Designing a minibinder against an archaeal Lsm C-terminal domain-containing protein

The surface covered by the binder takes in parts of two helices and the neighbouring strands and loops, with hydrophobic side chains lying among charged ones. It belongs to an Lsm C-terminal domain-containing protein from unclassified Candidatus Heimdallarchaeota. All structures here are computer models, and the effects on binding are predicted from their interfaces rather than measured.

Target sequence: MSANLSRNYKTEMNAFAGHNVIIETTNGKKIKGLLIGLNADDMSMILGDATVNDVNHHRLFLSGKIISEMYLGEAPFNIAGLKTALEEVFKKSGVKYYDDTQTIVVMDRYKVKEGGVEGEGPIADRIRRIWQSHIDQYKTDGPSE

Starting binder sequence: MSALEEIKQEVKELIKSSKELTPLQKKTFIELIEILFSYFSEGRLSEEQIKEEIKMILKKGGLSEQADDIVERIKKAAN

This is the structural model for those sequences.
Amino acid sequence: MSANLSRNYKTEMNAFAGHNVIIETTNGKKIKGLLIGLNADDMSMILGDATVNDVNHHRLFLSGKIISEMYLGEAPFNIAGLKTALEEVFKKSGVKYYDDTQTIVVMDRYKVKEGGVEGEGPIADRIRRIWQSHIDQYKTDGPSE
Amino acid sequence: MSALEEIKQEVKELIKSSKELTPLQKKTFIELIEILFSYFSEGRLSEEQIKEEIKMILKKGGLSEQADDIVERIKKAAN
């Protein structure tokens, strides 16, 4: 029992690595960032692009002793993956990406963003279903590998 | 078969013959054609709306040469 539970714990902790996490410290700070490294012996951590009380840091070291709770954060919206999915359906020339607004334009008319699809009608509805499927699949699969 | 139904079937066959579309893209465009004509027959799209959407689909499908003829035939069938 103990060996199996220890192996399960290690496996589940490894599932946090490489993901965005939300950490609450024992003194009530909320920290968000990409879990780059984890020392299993003392639970110390290295986070990338970490936000501490709305202040961003490129790298953040956390002592394991200050961690009260850790949650998997939402994966970043994968706009590049959505663009690829739309290109598979609407042809590459029918899909354009504008990095400055993080917007995909489909068929020269339908704007697609993280929040949804702009436009009405059957083509917009089809794009919206692709967007929804991408959102649902990405959240359930995550960026694990 | 109505004139609109004949046009719809012809557009679907044009899409099937496209050399610029993958099988998945052909399936998608054919489904869109079906839905567009259905909406138009139900009065949920105007004549101008369906003509513009069909033209766009044909152009992106590599069928620009046929687009103007199809659009004109939709206009005639709607009047």
């Amino acid at each position: 029992m103990s060996a199996n539970l220890s192996r399960n714990y290690k496996t589940e902790m490894n599932a946090f690595a490489g993901h965005n996490v939300i950490i609450e410290t024992t003194n009530g700070k909320k920290i968000k960032g990409l879990l780059i490294g984890l020392n299993a012996d003392d639970m110390s951590m290295i986070l990338g692009d970490a936000t501490v009380n709305d202040v961003n840091h490129h790298r953040l070291f956390l002592s394991g002793k200050i961690i009260s709770e850790m949650y998997l954060g939402e994966a970043p919206f994968n706009i590049a993956g959505l663009k690829t999915a739309l290109e598979e359906v609407f042809k590459k020339s029918g899909v354009k990406y504008y990095d400055d607004t993080q917007t995909i334009v489909v068929m020269d008319r339908y704007k697609v963003k993280e929040g949804g699809v702009e436009g009405e009608g059957p083509i917009a509805d089809r794009i919206r279903r692709i967007w929804q499927s991408h959102i649902d699949q990405y959240k359930t699969d995550g960026p694990s590998e | 078969m109505s004139a609109l139904e004949e046009i719809k079937q012809e557009v679907k066959e044009l899409i099937k013959s496209s050399k610029e579309l993958t099988p998945l893209q052909k399936k998608t465009f054919i489904e869109l054609i079906e839905i567009l004509f259905s909406y138009f027959s139900e009065g949920r799209l105007s004549e101008e709306q369906i003509k513009e959407e069909i033209k766009m689909i044909l152009k992106k499908g590599g069928l620009s040469e046929q687009a103007d003829d199809i659009v004109e035939r939709i206009k005639k069938a709607a009047n």

The binder has 79 residues and meets the target mainly through its second and third helices. Every mutation is in the binder, and every residue numbered above 79 is the target's. Each variant is built on and compared with the current lead, initially the starting design.

1. Leu24 to Met and Glu52 to Lys change a helix 2 residue resting on the target's Glu88 and a helix 3 residue salt-bridged to its Arg109. The variant is a poorer predicted binder, with no reliable pose. Lysine facing arginine would turn attraction into repulsion, though the methionine may also contribute.

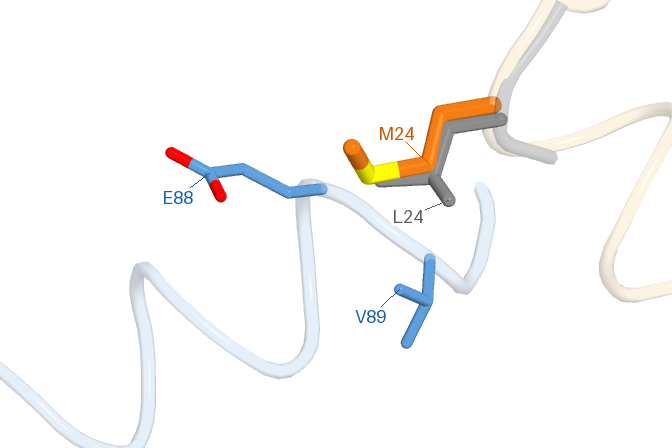
Leu24 to Met beside target Glu88 and Val89, with the old side chain gray, the new one orange and target residues blue. Each close-up shows one of several predicted models, with close polar atoms joined by dashes; the text counts only contacts that most of the models share.

2. Glu20 to Asp shortens a loop residue paired with the target's Lys91, and Phe29 to Tyr adds a hydroxyl to the helix 2 ring lying against Phe90. Glu53 to Pro replaces a helix 3 residue that engages Arg109, Tyr110 and Ile123. Predicted binding is greatly reduced, and the model finds no convincing placement. Proline is a natural suspect because it disrupts helical hydrogen bonding.

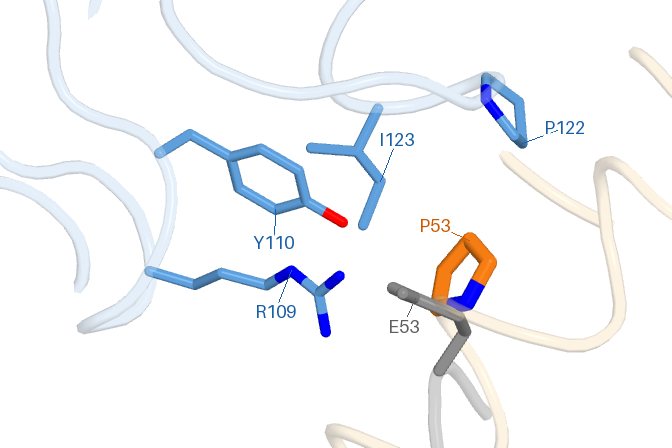
Glu53 to Pro with target Arg109, Tyr110, Pro122 and Ile123.

3. Leu32 to Ala trims a helix 2 side chain that sits against the target's Ile123 and Arg126. This single mutation is expected to reduce affinity, and the pose becomes uncertain. Alanine probably leaves empty the space that leucine fills.

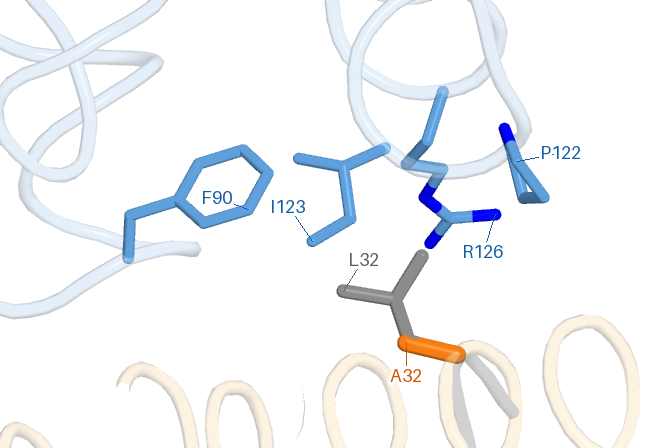
Leu32 to Ala, overlaid on the lead's pose, with target Phe90, Pro122, Ile123 and Arg126.

4. Thr28 to Asn alters a helix 2 residue whose only partner is the target's Val89. The variant comes out far ahead in the prediction and becomes the current lead. Asn28 keeps that contact and adds hydrogen bonds to the Val89 backbone and to Arg126, while Phe29 gains Met107 and Leu32 gains Pro122. The amide, both donor and acceptor, seems well suited to bridging the two target helices.

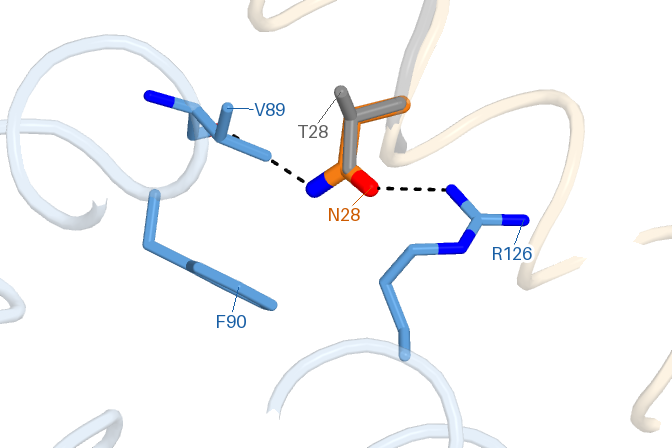
Thr28 to Asn with target Val89, Phe90 and Arg126.

5. Lys19 to Pro, in a loop, and Glu48 to Gln, in helix 3, affect residues with no lasting target contact. With them comes Met56 to Leu, where helix 3 leans on the target's Arg109. Predicted binding is essentially unchanged, so the lead stays. Leu56 touches Met107 instead, perhaps an even trade, and the other two still have no steady partner.

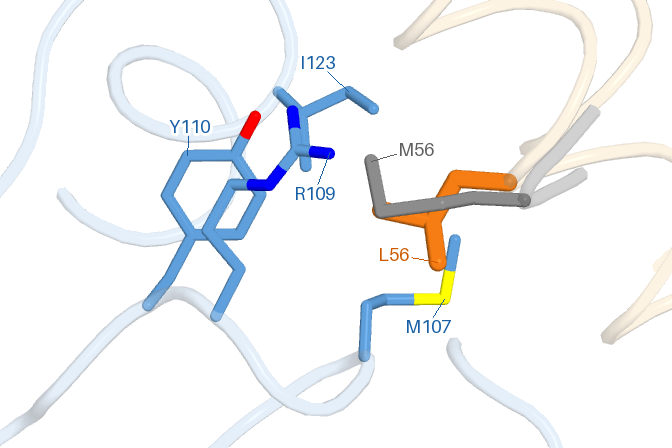
Met56 to Leu with target Met107, Arg109, Tyr110 and Ile123.

6. Leu32 to Ala returns, at a position now surrounded by the target's Phe90, Pro122, Ile123 and Arg126. It is paired with Ile57 to Lys, at a helix 3 contact with Ile123. The result is expected to be a much weaker binder and has no dependable pose. Burying a charge may compound the loss of leucine seen earlier.

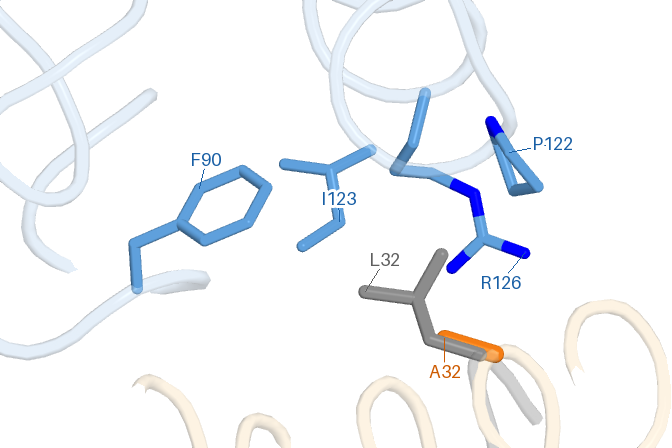
Leu32 to Ala, placed on the lead's pose, among target Phe90, Pro122, Ile123 and Arg126.

7. Leu24 to Phe enlarges the residue on the target's Glu88, and Leu32 to Glu brings a charge to the cluster around Ile123. Glu53 to Ser shortens a side chain that hydrogen-bonds to Tyr110 and touches Ile123. The variant falls far behind in the prediction, without a settled pose. A carboxylate probably fits badly among Phe90, Pro122 and Ile123, even with Arg126 nearby, but the three effects cannot be separated.

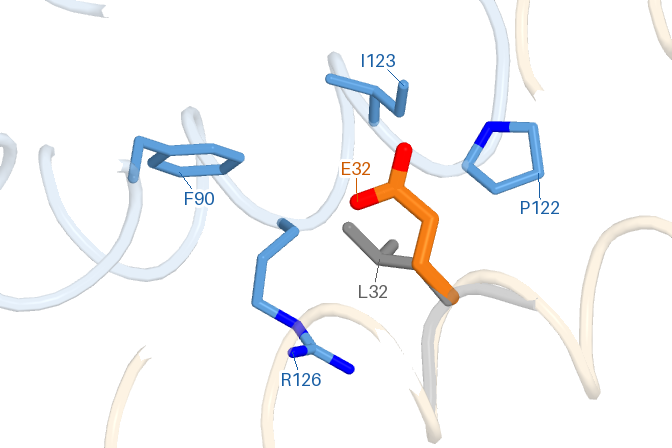
Leu32 to Glu, overlaid on the lead's pose, with target Phe90, Pro122, Ile123 and Arg126.

8. Leu24 to Ile and Leu36 to Asn change helix 2 contacts with the target's Glu88 and Pro122, respectively, while Met56 to Leu revisits the contact with Arg109. Predicted binding is improved, and all three are carried forward. Ile24 only grazes Glu88, Asn36 stays on Pro122, and Leu56 spans Met107, Arg109 and Tyr110. Leu21 picks up Lys91 and Glu53 shifts toward Gly121 and Pro122, though its bond to Tyr110 and the contact of Phe29 with Met107 are among the losses. Broader packing by Leu56 may help, but that mutation brought no net gain in variant 5, so the credit belongs to the combination.

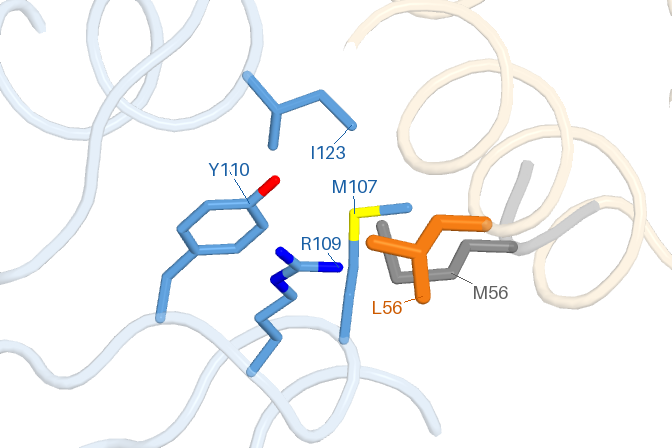
Met56 to Leu beside target Met107, Arg109, Tyr110 and Ile123.

9. Gln25 to Ile removes a helix 2 amide that hydrogen-bonds to the target's backbone at Glu87 and Glu88. Phe29 to Tyr modifies the ring on Phe90, and Glu53 to Asp shortens the residue lying along Gly121, Pro122 and Ile123. This is a poorer predicted binder. Ile25 touches Val89 and Lys91 without hydrogen bonding, Tyr29 merely brushes its neighbours, and Asp53 reaches only Ile123. Asn28 moves its backbone bond from Val89 to Glu88, and a new bond from Tyr39 to Asp125 apparently cannot offset the losses.

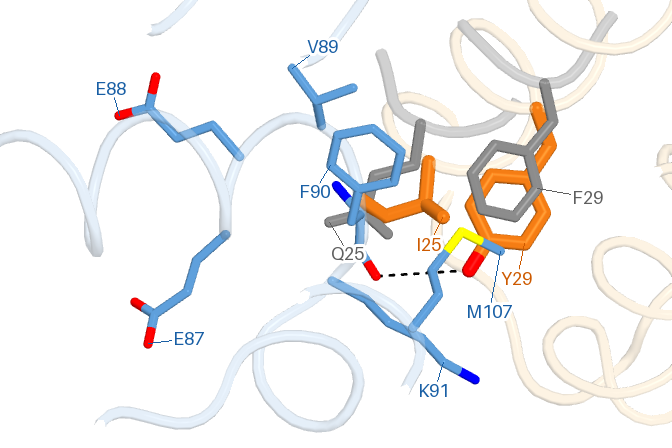
Gln25 to Ile and Phe29 to Tyr with target Glu87 through Lys91 and Met107.

10. Phe29 to Leu removes the ring against the target's Phe90. Leu56 to Ile reshapes the contact with Met107, Arg109 and Tyr110, and Ile57 to Thr puts a smaller, polar residue by Ile123. The variant is expected to be a far weaker binder, and it docks differently. Leu29 skims Met107 and Asp108, Ile56 keeps only Arg109, and Thr57 has no steady partner. Too little hydrophobic packing may remain to hold the original arrangement.

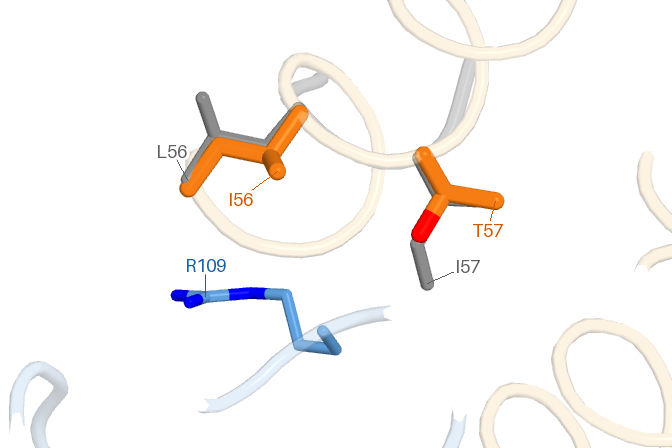
Leu56 to Ile and Ile57 to Thr near target Arg109, with the old binder overlaid on the new pose.

11. Phe29 to Leu is now made alone, again at the contact with the target's Phe90. Predicted binding drops sharply, and no trustworthy pose emerges. Hydrophobicity alone seems insufficient here, and the size and flat face of phenylalanine probably matter.

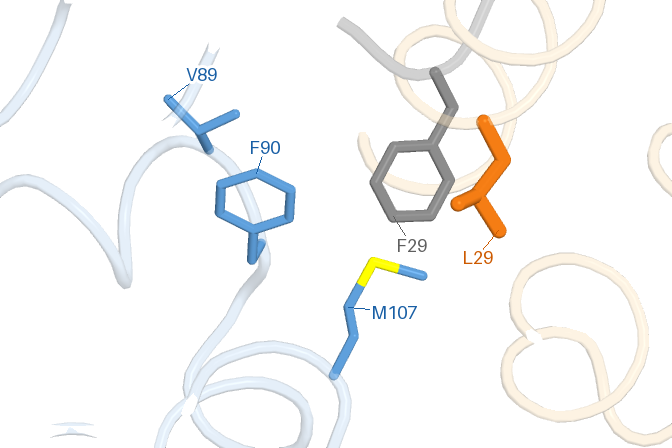
Phe29 to Leu with target Val89, Phe90 and Met107.

12. Gln25 to Asn shortens the amide bonded to the target's Glu87 and Glu88 backbone. Lys60 to Ala removes a helix 3 side chain that touches Met107 and forms a salt bridge with Asp108. The pair is expected to enhance affinity, and this variant becomes the current lead. Asn25 bonds to the backbone of Glu88 and Val89, and Ala60 keeps the main-chain hydrogen bond to Lys91. Asn28 gains Phe90 and Phe29 regains Met107, suggesting that the smaller side chains together allow a closer fit.

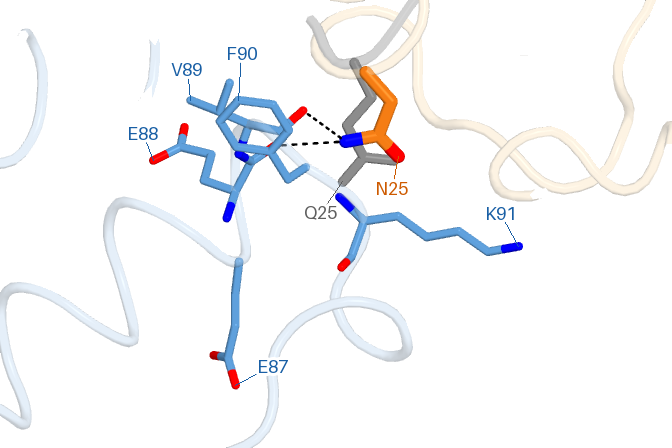
Gln25 to Asn with target Glu87 through Lys91.

13. Glu20 to Ser and Glu31 to Asp, the latter in helix 2, alter the salt-bridge partners of the target's Lys91 and Arg126, respectively. Asn28 to Phe replaces the amide linking Val89 and Arg126. The variant comes out behind in the prediction. Ser20 hydrogen-bonds to Lys91, Asp31 loses steady contact, and Phe28 lies against Val89, Phe90 and Arg126 with no hydrogen bonds. Packing seems a poor substitute for these polar links.

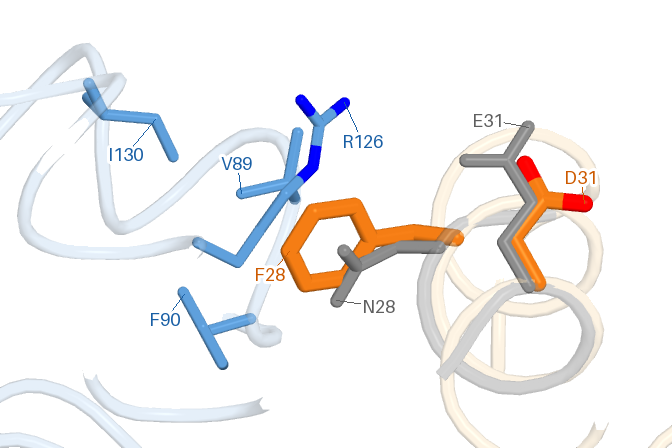
Asn28 to Phe and Glu31 to Asp with target Val89, Phe90, Arg126 and Ile130.

14. Asn25 to Leu replaces the amide bonded to the target's Glu88 and Val89 backbone. In helix 3, Gln49 to Arg changes a residue with no regular partner, and Glu52 to Trp replaces the acid paired with Arg109. Predicted binding is much reduced. Leu25 touches Phe90 and Lys91, Arg49 meets Glu120, and Trp52 rests on Arg109. Losing both the hydrogen bonds at 25 and the salt bridge at 52 probably outweighs these contacts.

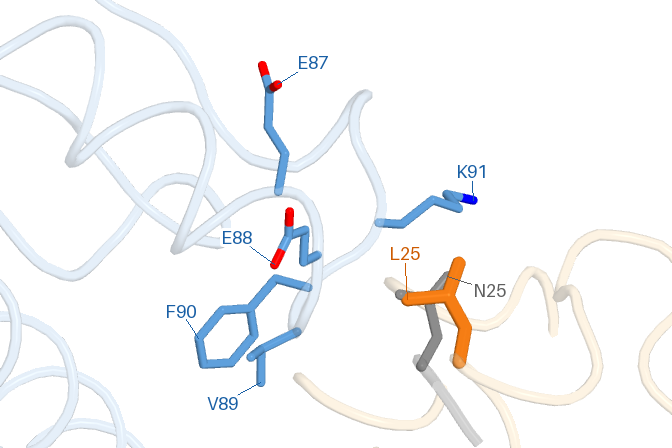
Asn25 to Leu with target Glu87 through Lys91.

15. Asn28 to Asp and Asn36 to Glu introduce acids where the binder meets the target's Val89, Phe90 and Arg126, and its Pro122, respectively. Glu53 to Ser cuts back the residue bonded to the Ile123 backbone. This is a far poorer predicted binder, with no credible pose. Aspartate could pair with Arg126 but cannot donate a hydrogen bond to a backbone carbonyl, which may be part of the explanation.

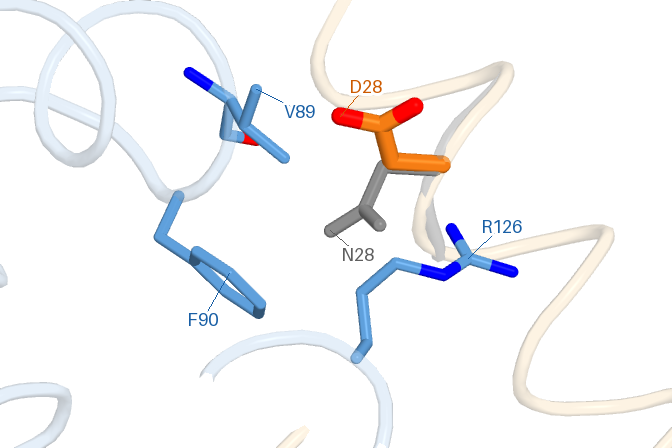
Asn28 to Asp, overlaid on the lead's pose, with target Val89, Phe90 and Arg126.

16. Glu53 to Tyr puts a ring at the contact with the target's Gly121, Pro122 and Ile123, and Leu56 to Phe puts another at the contact with Arg109, Tyr110 and Ile123. The prediction places the variant far behind. Tyr53 bonds to the Glu120 backbone and stays on Gly121 and Pro122, while Phe56 keeps only Arg109. Both leave Ile123, and helix 2 loses contacts too, as though the added bulk props the interface open.

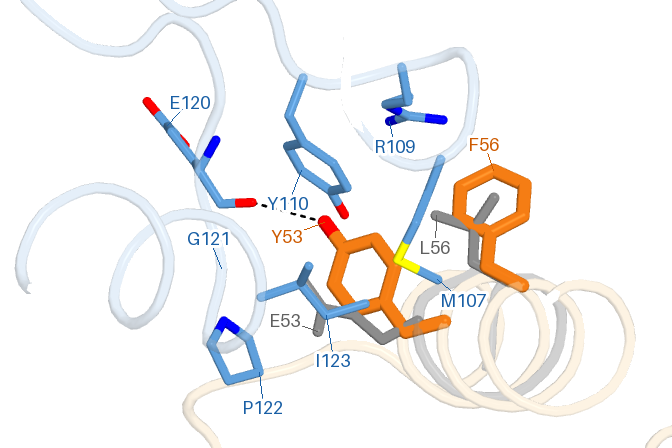
Glu53 to Tyr and Leu56 to Phe with target Met107, Arg109, Tyr110 and Glu120 through Ile123.

17. Leu21 to Phe and Leu45 to Gln change loop residues touching the target's Lys91 and Pro122, respectively. Predicted binding is about the same, and the lead is retained. Both keep their partners, although Asn28 slips off Phe90. These loop positions appear fairly tolerant.

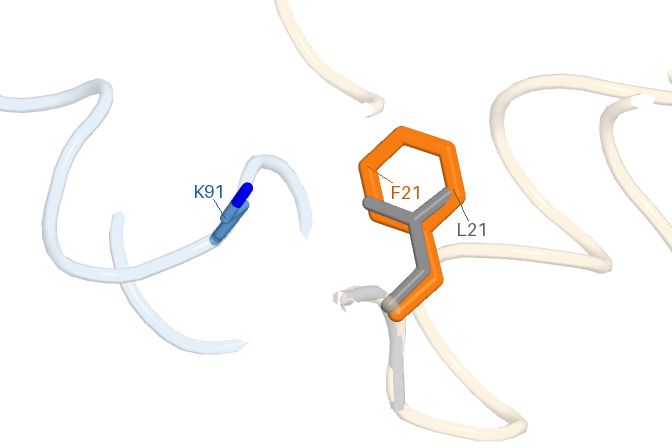
Leu21 to Phe beside target Lys91.

18. Glu20 to Trp replaces the acid paired with the target's Lys91, and Asn28 to Tyr replaces the amide between Val89 and Arg126. The mutations are expected to reduce affinity. Trp20 hardly reaches Lys91, Tyr28 meets Val89 and Arg126 without hydrogen bonds, and Leu32 loses Arg126. As in variant 13, giving up polar links for bulk is the likely cost.

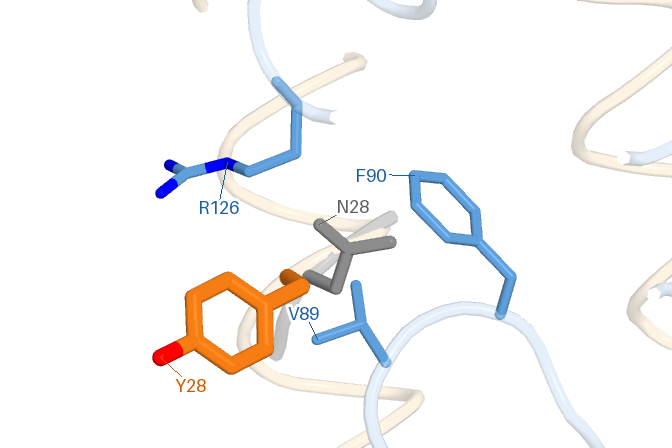
Asn28 to Tyr with target Val89, Phe90 and Arg126.

19. Lys16 to Ala in helix 1 and Val71 to Tyr in helix 4 change residues without persistent target contacts. Ala60 to Trp enlarges the residue whose main chain bonds to the target's Lys91. The variant is expected to be a weaker binder and is set aside. Ala16 and Tyr71 remain uninvolved, while Trp60 keeps its bond, spreads over Ser93, Gly94, Met107 and Asp108, and bonds to the Met107 backbone. However, Leu21 and Ile24 lose their contacts and Asn25 loses its bond to Val89, so the ring may gain ground at the expense of helix 2.

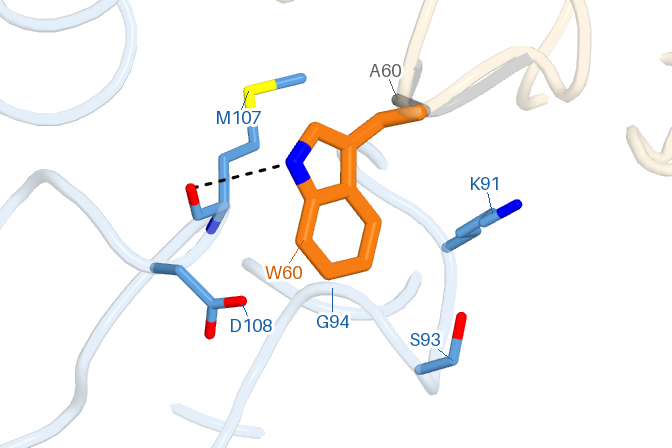
Ala60 to Trp with target Lys91, Ser93, Gly94, Met107 and Asp108.

The best design overall is variant 12, a far better predicted binder than the start, with a confidently modelled interface. It carries Leu24 to Ile, Gln25 to Asn, Thr28 to Asn, Leu36 to Asn, Met56 to Leu and Lys60 to Ala.

Final binder sequence: MSALEEIKQEVKELIKSSKELTPINKKNFIELIEINFSYFSEGRLSEEQIKEEIKLILKAGGLSEQADDIVERIKKAAN

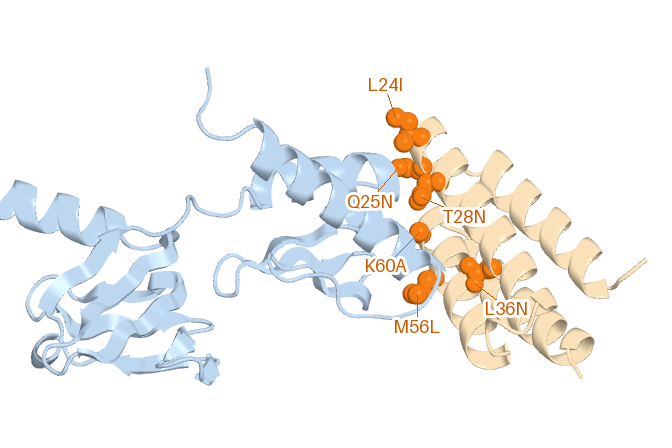
The final complex, with the target pale blue, the binder pale orange and side chains that differ from the start as orange spheres.

The predictions favor a hydrophobic centre held in place by short polar side chains. The clearest evidence comes from single mutations at three binder positions: asparagine at 28 to bridge the target's Val89 backbone and Arg126, phenylalanine at 29 against Phe90 and Met107, and leucine at 32 against Pro122, Ile123 and Arg126.

With less certainty, since these changes come in groups, the predictions favor an amide at binder position 25 for the target's backbone at Glu88 and Val89, leucine at 56 and isoleucine at 57 beside Ile123, and a small residue at 60. They also favor keeping glutamates at 20, 31 and 52 opposite Lys91, Arg126 and Arg109, and at 53 along Gly121 to Ile123. They argue against shrinking the residues at 29 and 32, placing charges at 32 or 57, introducing proline into helix 3, and trading hydrogen bonds or salt bridges for bulky hydrophobic side chains.